Target: Smr domain-containing protein (Flavobacteriales), sequence: MKNKIDLHGLSHENALIQVEEFLLMNSFRNDLELELITGNSPKLQEKIINRILNKHNYTYYIPEYNRGMMYITDSKIY
Starting nanobody, with residues numbered sequentially along the chain: EVQLVESGGGLVQAGGSLRLSCVASGIIISINIMAWYRQPPGNERDWVATIYLDRTFYADSVKGRFTVSRDNAKNTLYLQMNSLEPEDTATYYCWDRNNRIWGQGTLVTVSS

In silico complex, binder last:
């Protein structure tokens, strides 16, 4: 459970801050894998994707079996 | 066209200080995630520090001794290194995460 953030109950602003600060603190990791528990909130997920993940070129997916979760990975450092 | 160029490396005695510079050309680094890495002789590159806007982050081994900063008008990233130890000997690299480019490095040698 090394890289997991539970965003339940956070305001969208606080959730965005937590996700971005975690990614910045771990920007050096080739093998970064971050699990976010967003709850079933497409608006929060879109904010995370557009304001953080696309802006900083992170890869993500939302599993079909659990739409309240997001997985974030980083491109290899080269 | 896009280039990061480090400078300021050299030979310094243990306990001394040194300031490294990384000048960016062909890109604007003011809103990018920028970092310093170092590669000790015969070892892999290790993360040293990251700066994004006004936020800074440091590897445990350098906290309290190193300070990363940026001068946006000069499009330049800095690393102030104080209380240097022989274990800080490495080639220091500037890295722009957004563009995924490295500088060519500047050598820092800390003698005892």
């Amino acid at each position: 459970m090394k890289n997991k953030i539970d965003l339940h109950g956070l305001s969208h602003e606080n959730a965005l801050i937590q996700v971005e600060e975690f990614l910045l603190m771990n920007s050096f990791r080739n093998d970064l894998e971050l699990e976010l528990i967003t709850g079933n909130s497409p608006k929060l997920q879109e904010k995370i994707i557009n304001r953080i993940l696309n802006k900083h070129n992170y890869t993500y997916y939302i599993p079909e079996y659990n739409r309240g979760m997001m997985y974030i990975t980083d491109s290899k450092i080269y | 066209e896009v280039q990061l160029v480090e400078s300021g490396g050299g030979l310094v005695q243990a306990g001394g200080s040194l300031r490294l510079s990384c000048v960016a050309s062909g890109i604007i680094i003011s809103i990018n995630i920028m970092a310093w890495y170092r590669q000790p002789p015969g070892n892999e590159r290790d993360w040293v520090a990251t700066i994004y806007l006004d936020r800074t982050f440091y590897a445990d081994s350098v906290k309290g001794r190193f300070t990363v900063s940026r001068d946006n008008a000069k499009n330049t990233l800095y690393l102030q290194m104080n209380s240097l130890e022989p274990e800080d000997t490495a080639t220091y690299y500037c890295w722009d995460r957004n563009n995924r480019i490295w500088g060519q490095g500047t050598l820092v040698t800390v003698s005892s």
Every structure and every verdict on binding given here is computed from modelled interfaces; none has been measured.

The binder with R55->K + F57->Y + W95->N is predicted to match the starting design, which remains the current lead. In CDR2, K55 keeps the salt bridge that R55 makes with target E20, and Y57 still lies against target L24 and M25, as F57 does. In CDR3, W95 touches target I77, whereas N95 has no steady partner. The likely reason for the tie is that charge at 55 and an aromatic ring at 57 are both conserved, and the contact lost at 95 may matter little.

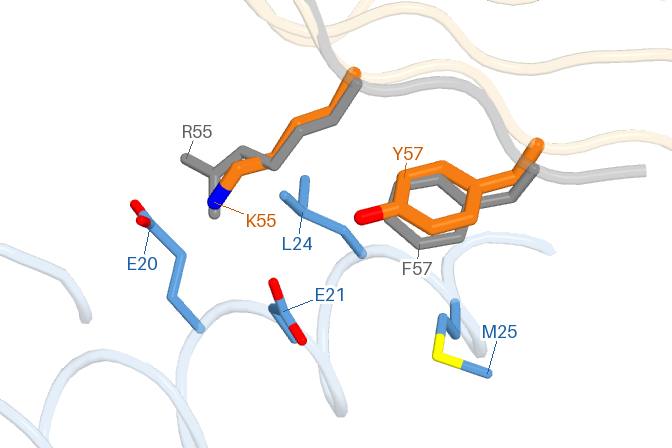
R55->K and F57->Y in CDR2, with the old side chains in gray, the new ones in orange and target residues E20, E21, L24 and M25 in blue. The close-ups each come from a single predicted structure, whose polar contacts are dashed; the text counts only contacts that most of the models share.

It seems that the F57->L + R97->W mutant binds the target far less strongly than the current lead, by prediction, so the lead stays. F57 covers target L24 and M25. R97, in CDR3, forms a salt bridge with target D74, bonds through its side chain to the backbone of H56, and rests on Y58. The model of the mutant is too uncertain to show what replaces these contacts. Tryptophan carries no charge to pair with D74, which may explain part of the loss, but L57 changes at the same time.

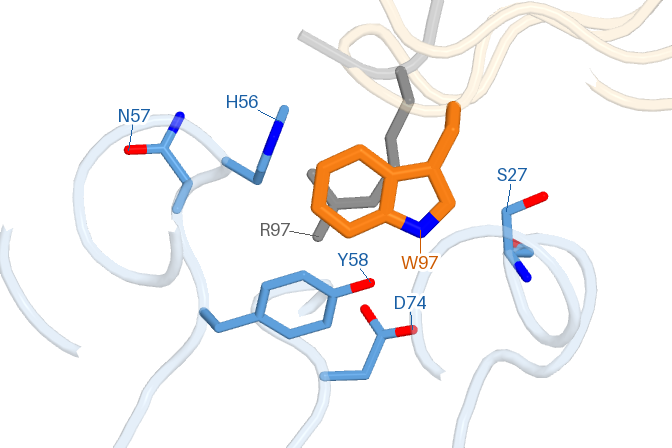
R97->W in CDR3, shown with target residues S27, H56, N57, Y58 and D74.

Let's talk about F57->L + R97->P. The pair is predicted to hurt binding badly, and the current lead is kept. The same two residues are replaced, so the same contacts are at stake: L24 and M25 for F57; D74, H56 and Y58 for R97. The mutant's own contacts cannot be read with confidence. Proline, like tryptophan, is uncharged and cannot restore the salt bridge to D74, a plausible cause that the shared change at 57 keeps from being certain.

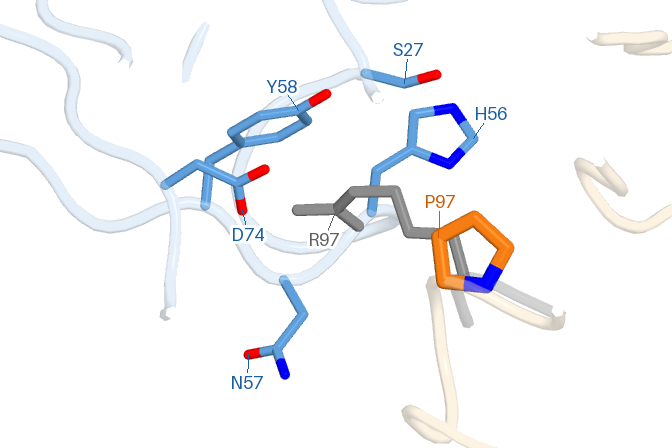
R97->P laid onto the earlier design's pose, with target residues S27, H56, N57, Y58 and D74.

When Y52->G + F57->G + N98->I is applied, contact with the target should weaken severely, and the lead does not change. Y52, in CDR2, packs against target L24 and H56 and hydrogen-bonds to K55, while F57 covers L24 and M25. N98, in CDR3, makes only slight contact with K55 and H56. No reliable pose exists for the mutant. Glycine has no side chain, so the likeliest cause is the removal of two aromatic rings from the L24 surface, though I98 cannot be cleared.

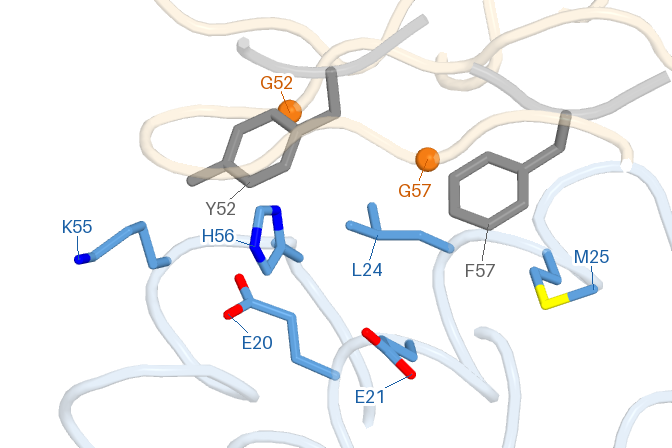
Y52->G and F57->G in CDR2, with target residues E20, E21, L24, M25, K55 and H56.

The binder with Y52->G + F57->L + R97->K is predicted to underperform the current lead clearly, so it is set aside. Here K97 retains the positive charge of R97, while position 52 loses its ring and position 57 exchanges one for a smaller aliphatic group. The modelled contacts are again too unsure to interpret. The loss of aromatic surface near L24 is a reasonable suspect, but the three mutations are not separated.

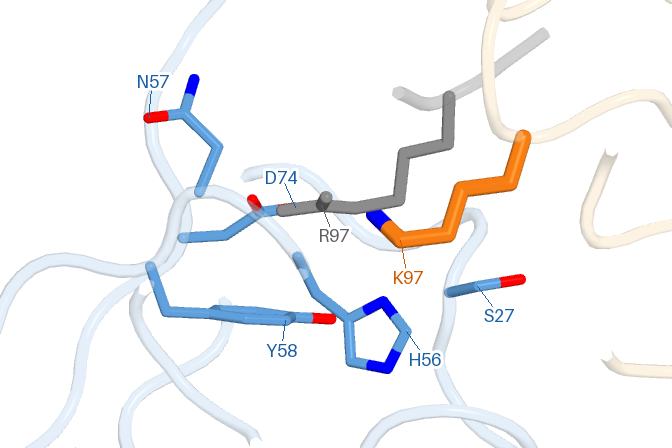
R97->K in CDR3, with target residues S27, H56, N57, Y58 and D74.

It seems that the Y52->F + N98->D + R100->L mutant binds the target more strongly than the current lead, by prediction, and it becomes the new lead. F52 gives up the hydrogen bond to target K55 but still packs on L24 and H56. D98 now forms a salt bridge with K55, hydrogen-bonds to H56, and bonds through its backbone to N57. L100 gives up R100's salt bridge with D74 and rests on N57 instead; R97 still pairs with D74. The new opposite-charge pairing at 98 probably helps, although the three mutations arrive together.

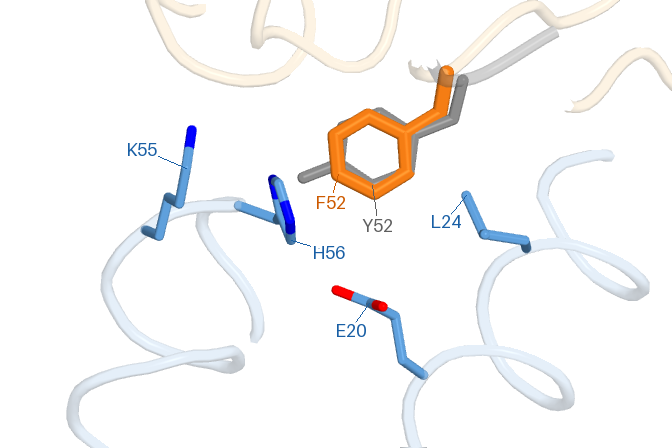
Y52->F in CDR2, with target residues E20, L24, K55 and H56.

Let's talk about I33->T + L100->R. This pair is predicted to hurt binding severely, and the lead holds. I33, in CDR1, packs on target L24 and H56, and L100, in CDR3, sits against N57. The pose of the mutant is not trustworthy enough to describe. Threonine is more polar than isoleucine and suits a greasy contact with L24 less well, which may contribute. The return of arginine at 100 may matter too, and nothing here separates them.

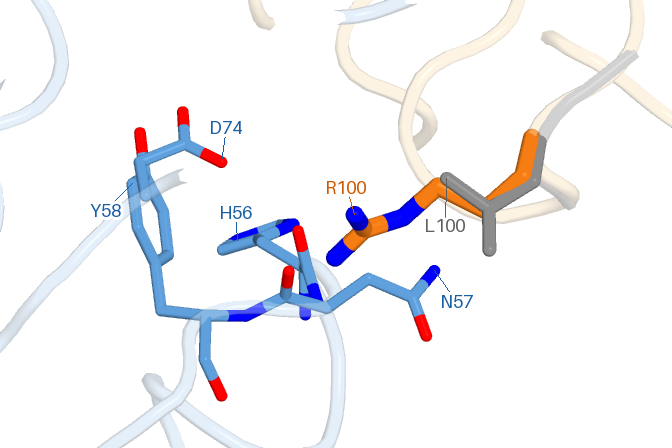
L100->R laid onto the earlier design's pose, with target residues H56, N57, Y58 and D74.

When I31->V + F57->W is applied, contact with the target should weaken greatly, leaving the lead as it is. I31, in CDR1, contributes a backbone hydrogen bond to target K55, and F57 packs on L24 and M25. What becomes of either contact is unclear from the model. Tryptophan is bulkier than phenylalanine and may fit poorly beside L24 and M25; valine is a milder change, but its share is unknown.

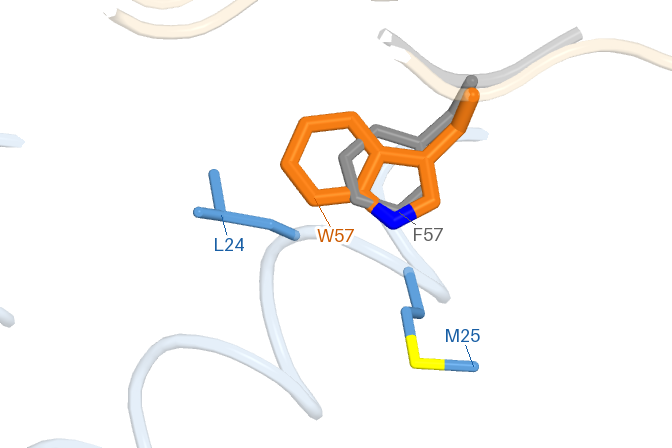
F57->W in CDR2, with target residues L24 and M25.

The binder with I31->N + R55->W is predicted to outbind the current lead, and it takes over that role. N31 keeps the backbone hydrogen bond to target K55 that I31 makes. At 55, the arginine's salt bridge, in this lead with E21, gives way to a tryptophan lying across E20, E21 and L24. The broad aromatic surface probably offsets the lost charge pairing, though the two mutations are not tested apart.

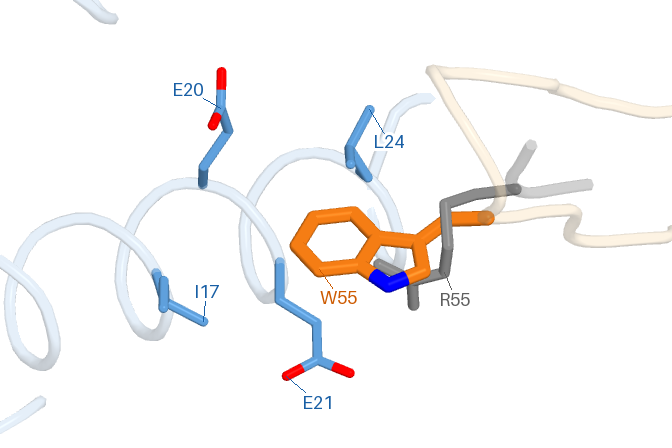
R55->W in CDR2, with target residues I17, E20, E21 and L24.

It seems that the I33->H + F52->L + D98->L mutant binds the target much less strongly than the current lead, by prediction, and it is not carried forward. I33 packs on target L24 and H56, F52 on E20, L24 and H56, and D98 holds K55 by a salt bridge while also bonding to H56 and N57. The mutant has no dependable modelled contacts. Leucine at 98 cannot pair with the charge of K55, a likely part of the damage, but all three sites change.

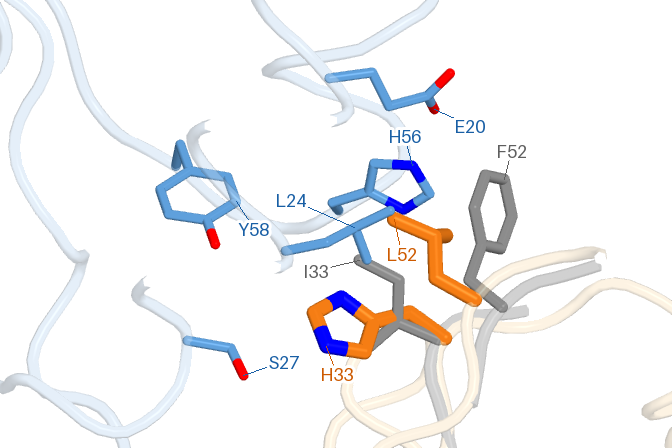
I33->H and F52->L laid onto the earlier design's pose, with target residues E20, L24, S27, H56 and Y58.

Let's talk about D98->N. Alone, it is predicted to hurt binding severely, so the lead keeps D98. N98 still hydrogen-bonds to target H56, and its backbone still bonds to N57. Its side chain also bonds to the backbone of K55, but the salt bridge with K55 is gone, along with N31's backbone bond to the same residue. The two side chains are close in size, so the missing negative charge is the most natural explanation.

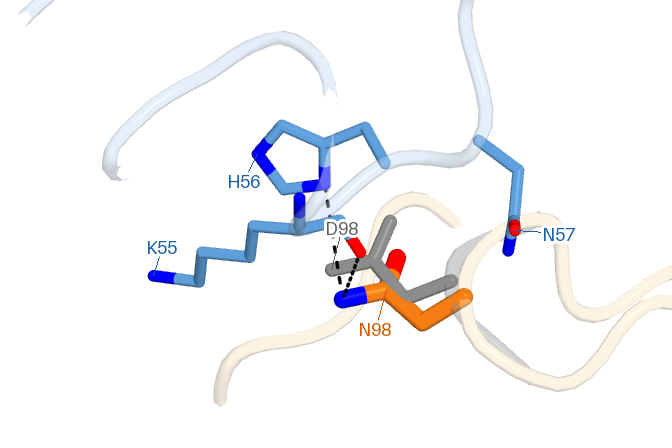
D98->N in CDR3, with target residues K55, H56 and N57.

When W55->R + D98->N is applied, contact with the target should weaken drastically, and the lead remains. R55 swaps the tryptophan's contact with target E20, E21 and L24 for a salt bridge with E21. N98 again keeps its bonds to H56 and N57 but not its salt bridge with K55. Since D98->N alone is already very costly, the uncharged residue at 98 probably accounts for much of this; the cost of R55 stays unresolved.

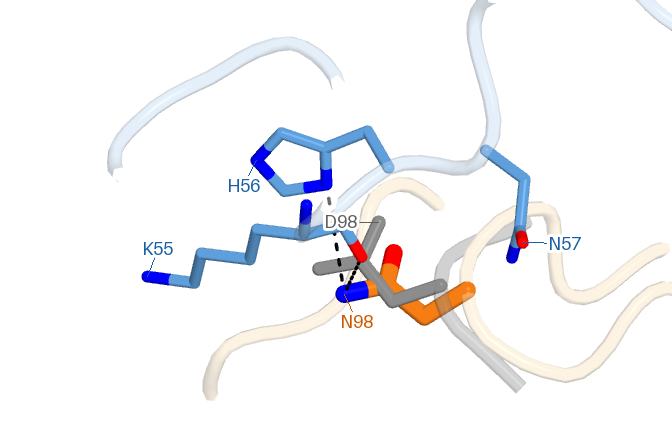
D98->N in the mutant that also carries W55->R, with target residues K55, H56 and N57.

The binder with R97->H + D98->N is predicted to underperform the current lead by a wide margin, and it is dropped. R97 forms a salt bridge with target D74, bonds to the backbone of H56 and N57, and packs on H56 and Y58. D98 pairs with K55. The mutant's contacts cannot be assigned reliably. The loss of charge at 98 is again a sufficient suspect, so H97 cannot be judged separately.

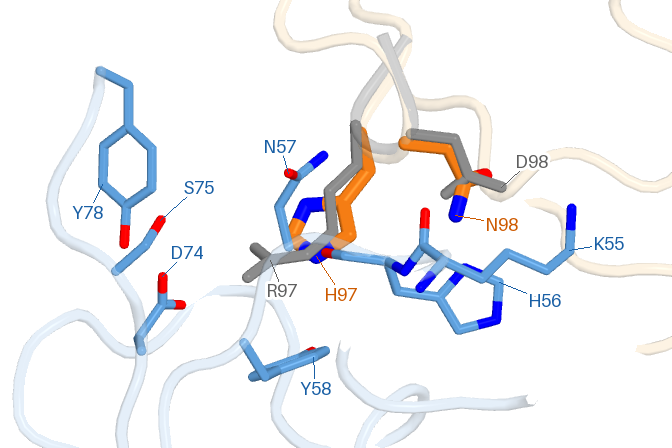
R97->H and D98->N laid onto the earlier design's pose, with target residues K55, H56, N57, Y58, D74, S75 and Y78.

It seems that the R97->K mutant binds the target more strongly than the current lead, by prediction, and it becomes the lead. K97 preserves the salt bridge with target D74, the bonds to the backbone of H56 and N57, and the packing on H56 and Y58. It also touches F28, as I33 and T50 now do, while T50 loses its hydrogen bond to S27. With the positive charge retained, the extra nonpolar contact around F28 is the probable source of the gain.

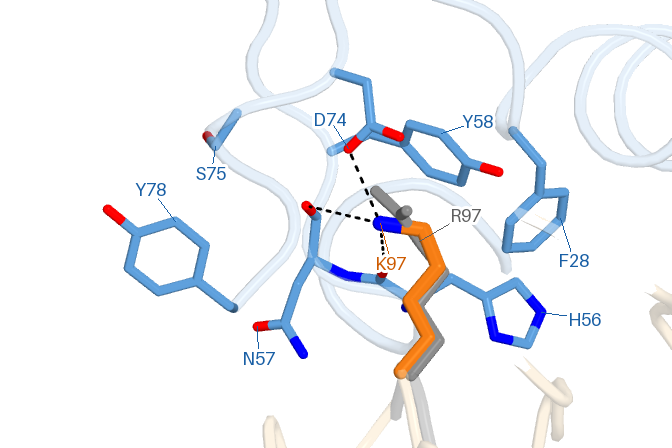
R97->K in CDR3, with target residues F28, H56, N57, Y58, D74, S75 and Y78.

Let's talk about N31->M + T50->V + W55->F. Together they are predicted to hurt binding clearly, and the lead is unchanged. M31 keeps the backbone bond to target K55, and V50 still packs on F28. F55, however, reaches only L24, where W55 also covers I17, E20 and E21. K97 loses its contact with F28 as well. The smaller ring at 55 is the likeliest cause, without being isolated.

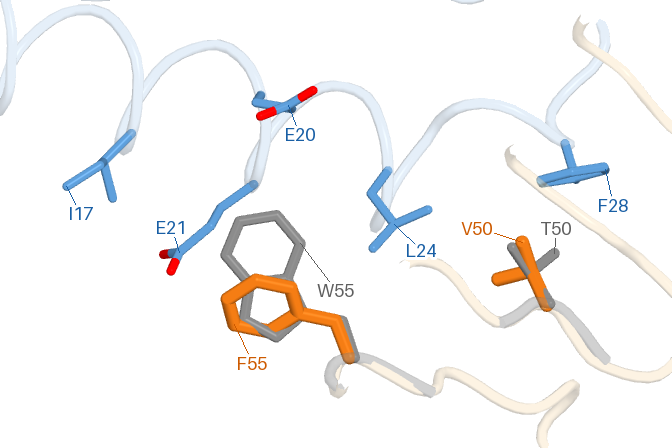
T50->V and W55->F in CDR2, with target residues I17, E20, E21, L24 and F28.

When D98->N is applied to this lysine-97 lead, contact with the target should weaken severely, so D98 stays. N98 keeps its hydrogen bonds to target H56 and N57 and its packing on H56, and gains a side-chain bond to the backbone of K55. The salt bridge with K55 disappears, as does N31's backbone bond there. The result repeats the earlier one with arginine at 97, again pointing to the negative charge.

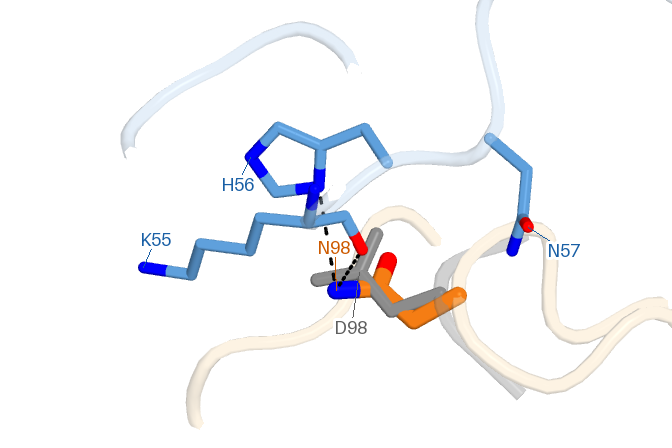
D98->N in the lead carrying K97, with target residues K55, H56 and N57.

The best design overall is therefore the R97->K mutant, predicted to bind far more strongly than the starting nanobody, with moderate confidence in its modelled interface: EVQLVESGGGLVQAGGSLRLSCVASGIIISNNIMAWYRQPPGNERDWVATIFLDWTFYADSVKGRFTVSRDNAKNTLYLQMNSLEPEDTATYYCWDKDNLIWGQGTLVTVSS

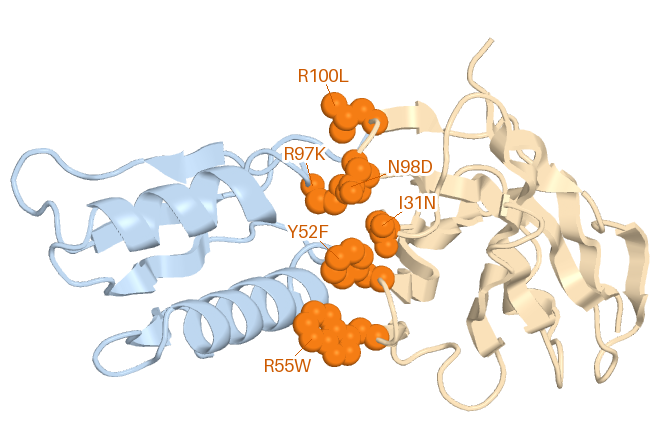
The whole final complex, with the target in pale blue, the binder in pale orange, and the side chains that differ from the start as orange spheres.

The predictions favor a binder that meets this target with both charge and aromatic surface. The firmest lesson is at 98: aspartate pairs with K55, and asparagine alone is very costly in two backgrounds. Position 97 wants a long, positively charged side chain for D74; lysine is favored over arginine, while tryptophan, proline and histidine appear only in failed combinations. At 55, tryptophan's broad contact with I17, E20, E21 and L24 looks best, with phenylalanine apparently too small, though neither is tested alone. Phenylalanine suits 52 and 57, beside L24. Tyrosine at 57 seems tolerated, whereas glycine or leucine at either site, and tryptophan at 57, are best avoided, with the caution that other mutations always accompany them. Isoleucine at 33 fits the nonpolar patch around L24 and F28, and its polar replacements fare badly in company. Position 31 serves mainly through its backbone bond to K55, which isoleucine, asparagine and methionine all make. Leucine at 100 is part of the best design, but its own contribution remains open.